Side-chain changes in a minibinder against a barstar domain protein

The target is a barstar (barnase inhibitor) domain-containing protein from Hyphomicrobiales.

Target sequence, possibly one domain of the full protein: MPGDRSRSDPSGFRYEADLTGRVNGKSFYWRVPGDIRARQELFAAFSGSLWFPRDGELDWDALFERLCDLDWMADRKVVLVHDALPRLPDEELRVYLTVLRDAVRWWRFDEPHELEVVFPETERERIERLLAPVEDQP

Starting sequence of the 72-residue minibinder: SAERYRRELLRLMERVFSEDAEIAPHRDEWMGRVARAHAARAGEEAYLQLGADFRRFVREFRAERDRRYGLQ

Folding the sequences together gives this model.
């Protein structure tokens, strides 16, 4: 039927108007710092807060690999909550959002882990624009 | 992209086969499925499905093995 603009579940992110709910004792919740201003700060925050296996440097490919692994996490469900988008240039923000989307889709059947990424509802349109194919109008 | 998922799937499979000698004999079957998807120029969905299928296979294999060796 229709569902064009009312796609309530494009297999990606969750959008919430109130980010304070949804605490579950079986889930690991992490609030991604909203004041991140550089790629390296983002990588350090992920490594420290999710206890990524020690490694020299993290890059976007390594972030993706870690989010697709999660074997060191005892929690079945991992939830990444964003109160705001990181303050990165749009080019890097597109990469970040793409990594997250791809990692969420990797866990599509939520076993042995489930990855959920949450953004504020107010950011939905911007995120959708950032993830949209660039060649959209002649 | 399909290539990103293909790479991740191969990394996952190689890790499992390297770490688990009882699963390692299934390497040719699973690598064959990935190779056929690649030869067919499969898109992202095929690799996502193969990844899910492989993770389910490993999980079920290990659960059955645990049940046989004295873990209730």
């Amino acid at each position: 039927m229709p569902g064009d603009r009312s796609r309530s579940d494009p297999s990606g992110f969750r959008y919430e108007a109130d980010l304070t709910g949804r605490v579950n004792g079986k889930s690991f919740y992490w609030r991604v710092p909203g004041d991140i201003r550089a790629r390296q700060e983002l990588f350090a925050a992920f490594s420290g807060s999710l206890w990524f296996p020690r490694d020299g440097e993290l890059d976007w490919d390594a972030l993706f690999e870690r989010l697709c692994d999660l074997d060191w996490m005892a929690d079945r469900k991992v939830v990444l909550v964003h109160d705001a988008l990181p303050r990165l240039p749009d080019e890097e923000l597109r990469v970040y959002l793409t990594v997250l989307r791809d990692a969420v889709r990797w866990w599509r059947f939520d076993e042995p882990h489930e990855l959920e990424v949450v953004f504020p509802e107010t950011e939905r349109e911007r995120i959708e624009r950032l993830l949209a194919p660039v060649e959209d109008q002649p | 992209s399909a290539e990103r998922y293909r790479r991740e799937l191969l990394r996952l499979m190689e890790r499992v086969f390297s770490e688990d000698a009882e699963i390692a004999p299934h390497r040719d079957e699973w690598m064959g499925r990935v190779a056929r998807a690649h030869a067919a120029r499969a898109g992202e969905e095929a690799y996502l499905q193969l990844g899910a299928d492989f993770r389910r296979f490993v999980r079920e294999f290990r659960a059955e093995r645990d049940r046989r060796y004295g873990l209730q």

All structures and outcomes here are computed, so statements about binding describe the predicted quality of an interface, untested by experiment.

1. The first round makes the change Leu48→Asp in helix 3 of the binder, where the leucine rests against target residues Arg105, Trp106 and Arg108. The modelled interaction gets far weaker, and the starting sequence remains the working design. The variant cannot be placed on the target with confidence. A short, charged side chain is probably a poor substitute for leucine against a tryptophan ring and the aliphatic stems of two arginines.

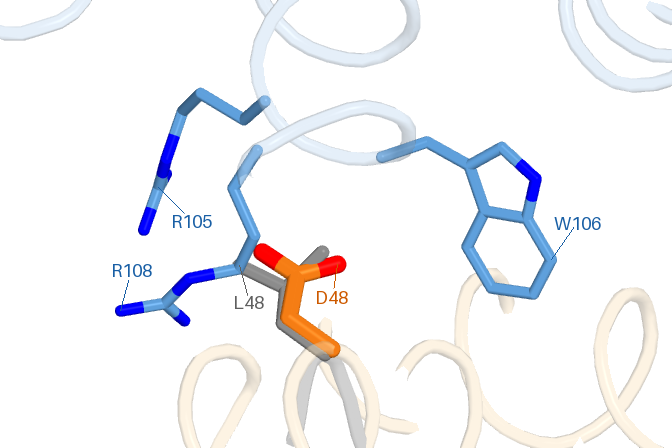
Leu48→Asp, with the variant laid onto the earlier design's pose, showing the old side chain in gray, the new one in orange and target residues Arg105, Trp106 and Arg108 in blue. Here and below, any dashes link polar atoms that lie close in one sampled model; the text counts only contacts that most of the models share.

2. Arg55→Lys alters a helix 3 residue that hydrogen-bonds to the target backbone at Trp106 and Glu111 and lies against Trp106, Trp107 and Pro112. Predicted binding is about the same, and the change is not kept. Lysine retains the Trp106 packing and the bond to Glu111, while the other contacts lapse, as does one between binder Gln49 and target Phe109. Another long, positive side chain seems adequate in this setting.

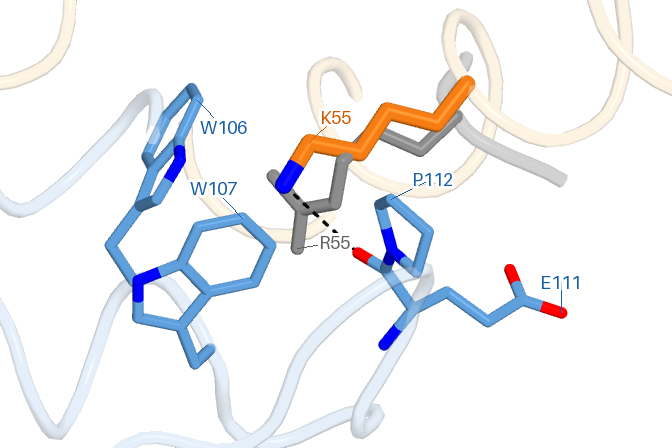
Arg55→Lys beside target residues Trp106, Trp107, Glu111 and Pro112.

3. In helix 1 of the binder, Arg15→Phe replaces the salt-bridge partner of target Asp69. The variant is predicted to bind worse and is set aside. No reliable bound arrangement emerges, but a plausible cause is that an uncharged ring cannot pair with the aspartate.

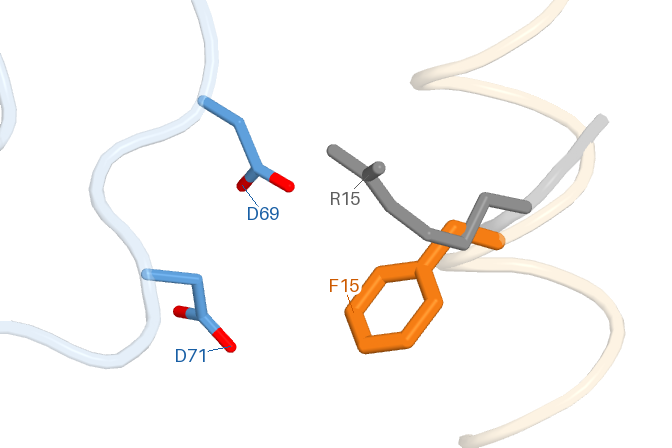
Arg15→Phe with Asp69 and Asp71 of the target.

4. Glu8→Asp shortens a helix 1 side chain that touches target Phe64, Cys68 and Trp106 and sits near the like charge of Glu65. A large predicted loss follows, so the glutamate stays. The binder's position becomes uncertain. Aspartate keeps the negative charge with one methylene fewer, so it may give up nonpolar contact without relieving the repulsion.

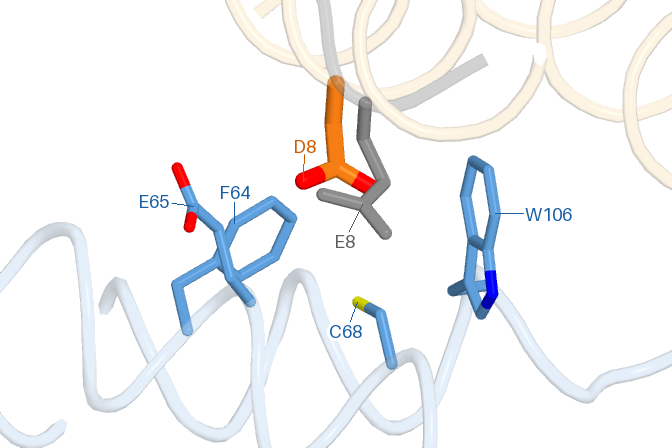
Glu8→Asp among target residues Phe64, Glu65, Cys68 and Trp106.

5. Leu48→Glu returns to the binder leucine that meets target Arg105, Trp106 and Arg108. The modelled interface deteriorates sharply, and the working design is unchanged. As with aspartate, no dependable complex is obtained. The extra length and the chance of pairing with the arginines apparently do not make up for the loss of a hydrophobic side chain.

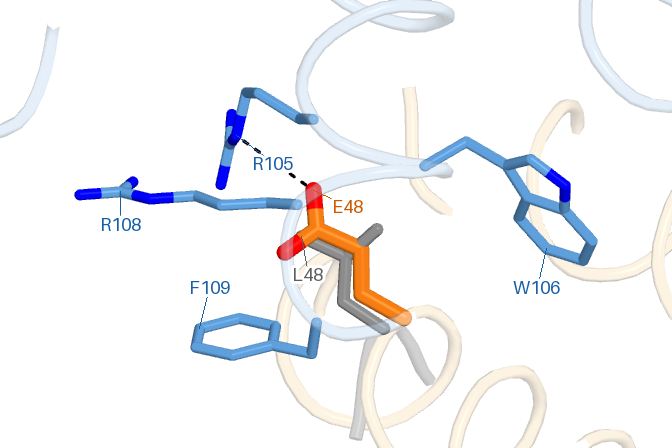
Leu48→Glu with target residues Arg105, Trp106, Arg108 and Phe109.

6. The change Leu9→Met falls on a helix 1 residue in contact with target Trp106. Predicted binding is essentially level, and leucine is retained. Methionine lies against the same tryptophan, although binder Leu48 loses its contact with target Arg108. The two nonpolar side chains are similar in size and seem to do the same job here.

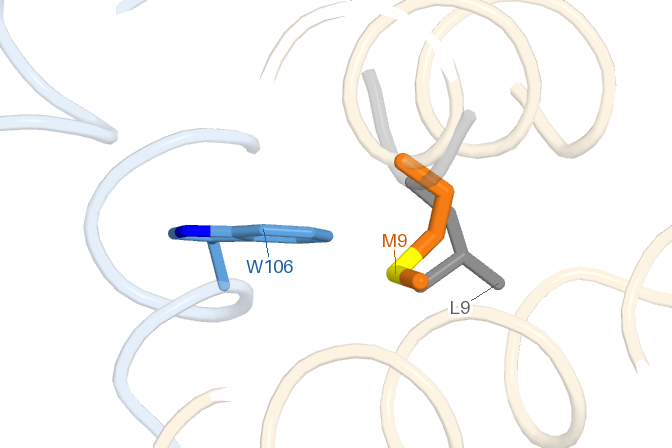
Leu9→Met next to the target's Trp106.

7. Leu48→Asn puts a neutral amide in place of the binder leucine lying on target Arg105, Trp106 and Arg108. This variant is predicted to bind far worse and is dropped. It too lacks a well-defined placement. Since asparagine is uncharged, negative charge alone cannot account for the losses at this position, and missing nonpolar contact is the likelier common cause.

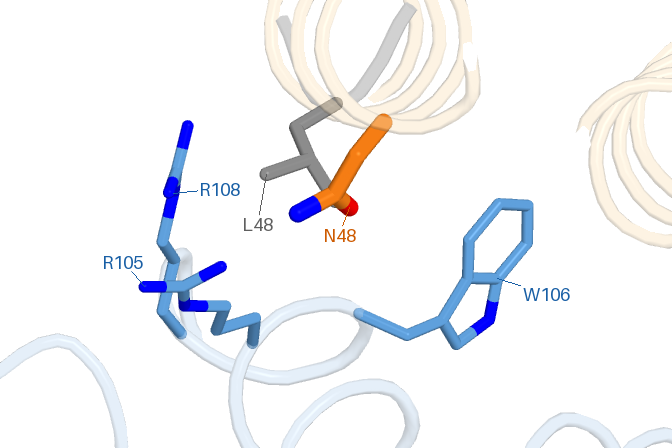
Leu48→Asn facing target residues Arg105, Trp106 and Arg108.

8. Glu44→Gln removes the charge from a helix 3 residue that forms a salt bridge with target Arg105. The modelled interaction is about as strong as before, and glutamate stays in the working design. Glutamine only grazes Arg105. The bridge therefore appears dispensable in this design, at least when a polar side chain of similar shape takes over.

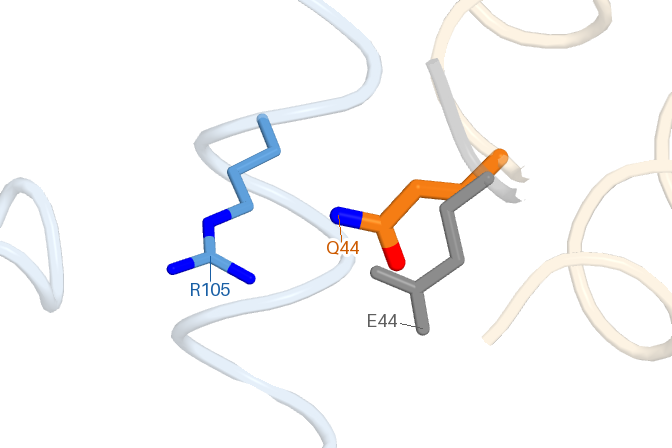
Glu44→Gln and the target's Arg105.

9. Glu8→Tyr places an aromatic ring in helix 1, where the glutamate touches target Phe64, Cys68 and Trp106 close to the negative Glu65. The modelled interface improves greatly, and this variant becomes the working design. Tyrosine packs against all four residues and hydrogen-bonds to the backbone of Cys68. The gain probably comes from covering a largely nonpolar patch while removing a charge repulsion. Elsewhere, binder Glu44 now lies near the like charge of target Asp102, and binder Arg55 loses its hydrogen bond to the backbone of target Glu111.

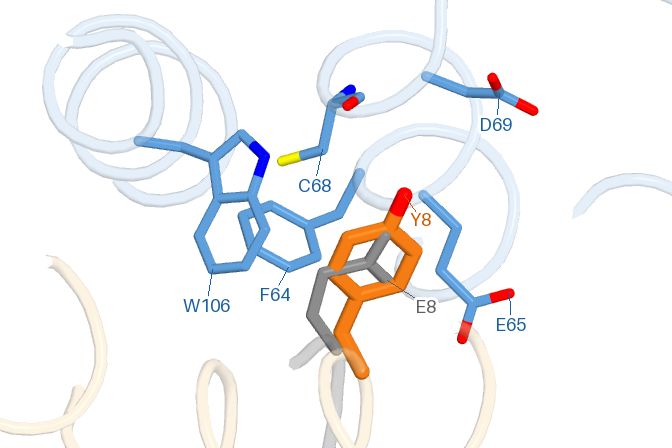
Glu8→Tyr among target residues Phe64, Glu65, Cys68, Asp69 and Trp106.

10. With Tyr8 carried forward, Arg11→Ser shortens a helix 1 residue that lies along target Glu65 and forms a salt bridge with it. The result is a predicted loss, and arginine is kept. Serine makes no lasting contact with the target, presumably because it has neither the reach nor the charge. A new contact between binder Leu48 and target Phe109 does not offset this.

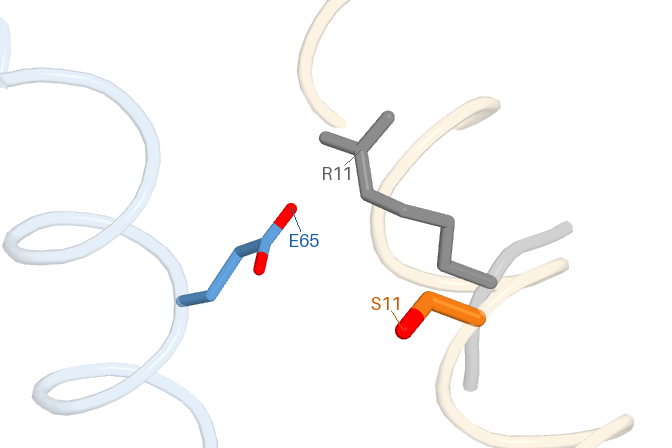
Arg11→Ser opposite the target's Glu65.

11. Leu48→Tyr brings a larger, aromatic side chain to the binder position that contacts target Arg105, Trp106 and Arg108. The modelled interaction gets much weaker, and the change is discarded. No trustworthy complex is available to inspect. The site may require a particular size and shape as well as nonpolar character, which a long, rigid ring ending in a hydroxyl would not supply.

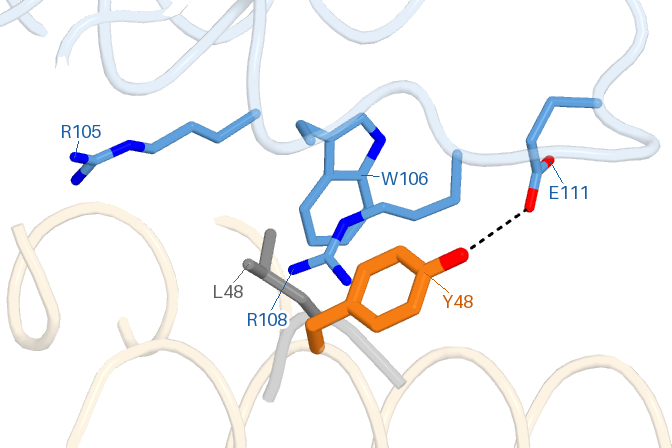
Leu48→Tyr with target residues Arg105, Trp106, Arg108 and Glu111.

12. Leu48→Glu is now made in the design containing Tyr8, again replacing the leucine set against target Arg105, Trp106 and Arg108. The predicted loss is large, as in round 5, and leucine stays. Once more the binder has no clear position on the target, which suggests that the added packing in helix 1 cannot compensate for a carboxylate at this point in helix 3.

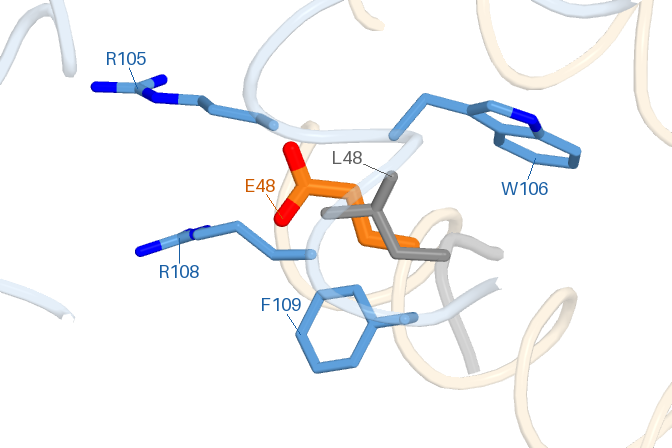
Leu48→Glu beside Arg105, Trp106, Arg108 and Phe109 of the target.

13. Tyr5→Phe removes the hydroxyl from a helix 1 residue that touches target Phe64, Asp102 and Trp106 and hydrogen-bonds to the backbone of Asp102. The variant is predicted to bind worse and is not adopted. Phenylalanine meets the same three residues but cannot form the hydrogen bond. Because the ring contacts survive, the missing bond is the most likely cause.

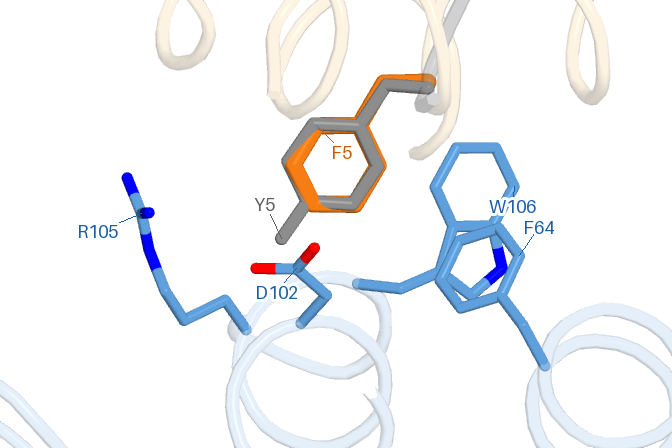
Tyr5→Phe with target residues Phe64, Asp102, Arg105 and Trp106.

14. This round tests Arg55→His. In the working design, the arginine leans on target Trp106, hydrogen-bonds to its backbone and forms a salt bridge with target Glu111. The modelled interface deteriorates, so arginine is retained. Histidine makes only glancing contact with target Glu111 and Pro112. Being shorter and mostly uncharged at neutral pH, it probably cannot engage the tryptophan backbone and the glutamate together.

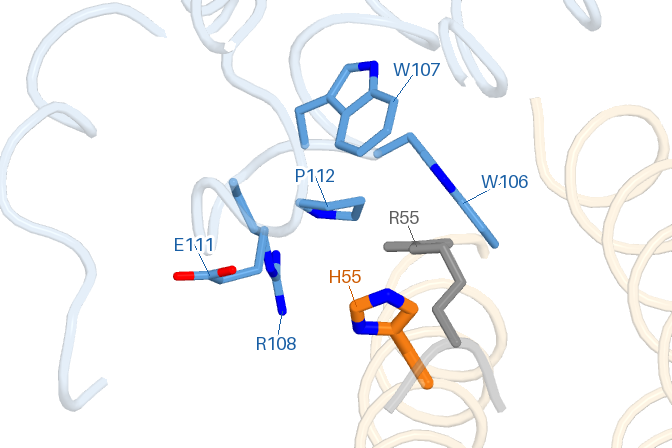
Arg55→His near target residues Trp106, Trp107, Arg108, Glu111 and Pro112.

15. Glu44→Met replaces the binder glutamate that pairs with target Arg105 while lying near the negative charge of target Asp102. The modelled interaction gets weaker, and the working design stands. Methionine merely brushes Arg105, and both the bridge and the repulsion are gone. Glutamine gave up the bridge without cost, so reduced polarity may be what matters, although that comparison predates Tyr8.

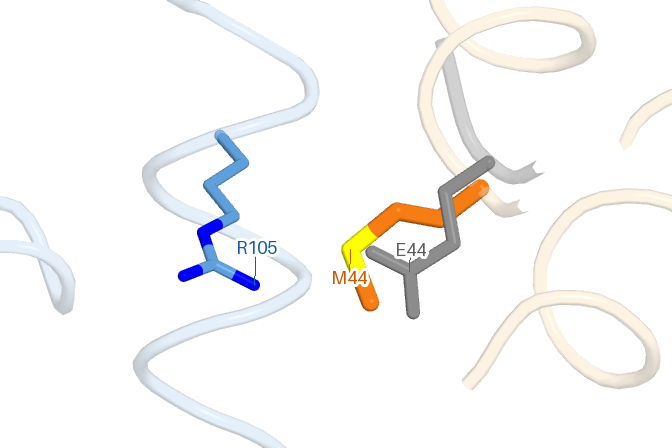
Glu44→Met alongside the target's Arg105.

16. Leu48→Gln offers a longer amide than asparagine where the binder leucine covers target Arg105, Trp106 and Arg108. Binding is predicted to be far worse, and the change is rejected. Glutamine hydrogen-bonds to Arg108 and to the backbone of Arg105, but the leucine's packing disappears, and binder Arg55 loses its bond to the backbone of target Trp106. New polar bonds seem a poor trade for a close nonpolar fit at this site.

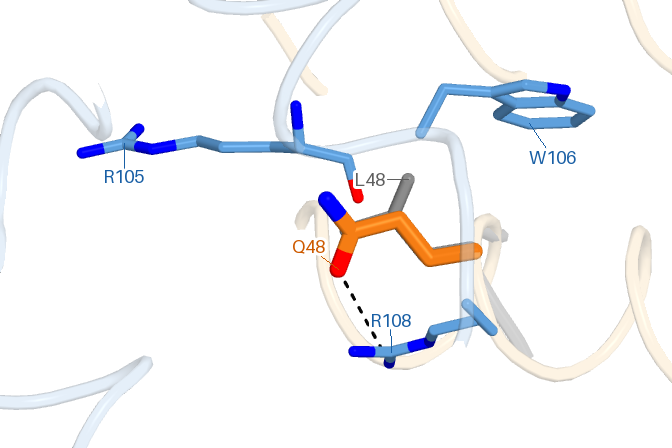
Leu48→Gln with target residues Arg105, Trp106 and Arg108.

17. Arg55→Lys is repeated with Tyr8 present, replacing an arginine that touches target Trp106, bonds to its backbone and pairs with target Glu111. This brings a predicted gain, and Lys55 joins Tyr8 in the working design. Lysine preserves all of those interactions and also packs against Glu111, while binder Arg59 loses its own salt bridge to that glutamate. A closer fit to Glu111 may explain the gain. The same change made no appreciable difference in round 2, so its effect appears to depend on the residue at binder position 8.

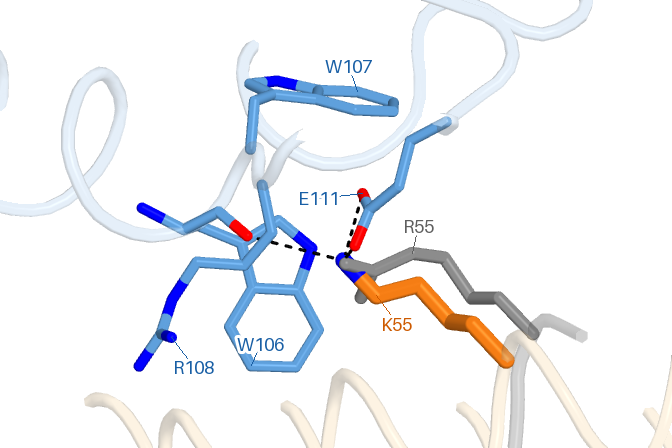
Arg55→Lys among target residues Trp106, Trp107, Arg108 and Glu111.

18. Glu44→Leu puts a branched, nonpolar side chain where the binder glutamate bridges to target Arg105 near target Asp102. The modelled interface deteriorates severely, and glutamate is kept. Leucine finds no consistent partner on the target. Taken with the glutamine and methionine results, this suggests that the charged surroundings suit a polar residue better than a hydrophobic one.

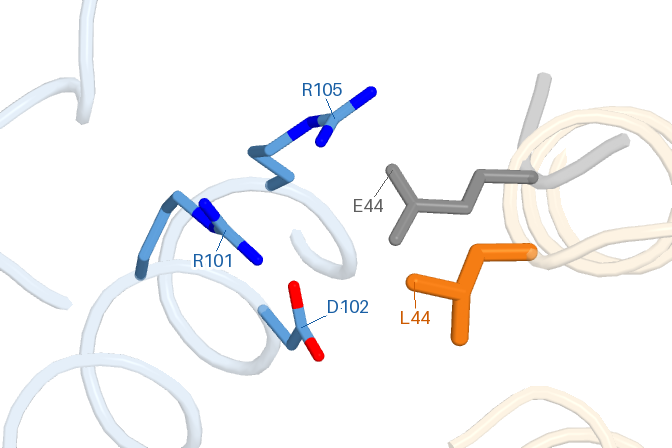
Glu44→Leu with Arg101, Asp102 and Arg105 of the target.

19. Lys55→Leu replaces the binder lysine that packs against target Trp106 and Glu111, bonding to the backbone of the former and forming a salt bridge with the latter. A large predicted loss results, and lysine remains. The variant cannot be positioned reliably. Leucine has no side-chain donor or charge, so it presumably forfeits both polar interactions.

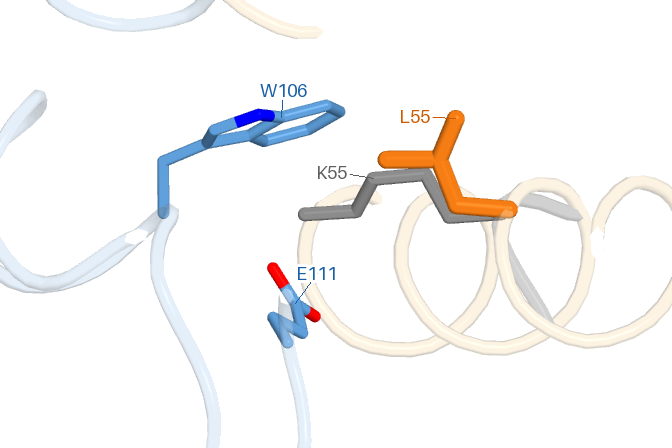
Lys55→Leu, with the variant laid onto the earlier design's pose, beside target residues Trp106 and Glu111.

The best design overall is that of round 17, which carries Glu8→Tyr/Arg55→Lys. It is predicted to bind far better than the starting design, and its interface is modelled with confidence.

Final sequence: SAERYRRYLLRLMERVFSEDAEIAPHRDEWMGRVARAHAARAGEEAYLQLGADFKRFVREFRAERDRRYGLQ

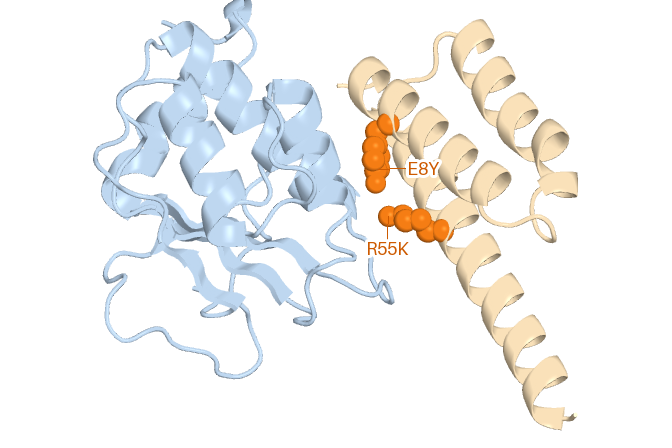
The whole final complex, with the target in pale blue, the binder in pale orange and the side chains changed by Glu8→Tyr/Arg55→Lys as orange spheres.

The predictions favor a binder that covers the target's nonpolar surface around Phe64, Cys68 and Trp106 from two helices. In helix 1, they favor tyrosine at position 8, in place of an acidic residue next to target Glu65. Its packing looks more dependable than its hydrogen bond to Cys68, which is absent from the final model. Tyrosine is also preferred at binder position 5, where the hydroxyl reaches the backbone of target Asp102. In helix 3, position 48 calls for leucine, since every acidic, amide or aromatic replacement tried gives a large predicted loss. Binder position 9 accepts leucine or methionine in the starting design.

Around this core, the predictions favor polar side chains, mostly opposite in charge to their target neighbors. Binder position 11 suits arginine, facing target Glu65. Position 55 suits a long, positive side chain that reaches both the Trp106 backbone and Glu111, with lysine preferred once Tyr8 is present. Position 44, near target Arg105, is best kept polar, and arginine is preferred to phenylalanine at position 15, although its bridge to target Asp69 does not appear in the final model. Binder Arg4, Arg7 and Glu45 form further modelled salt bridges, but no round tests them. The changes to avoid, on these predictions, are polar or bulky residues at position 48, aspartate at 8, removal of the hydroxyl at 5, shorter uncharged residues at 11 and 55, and hydrophobic residues at 15 and 44.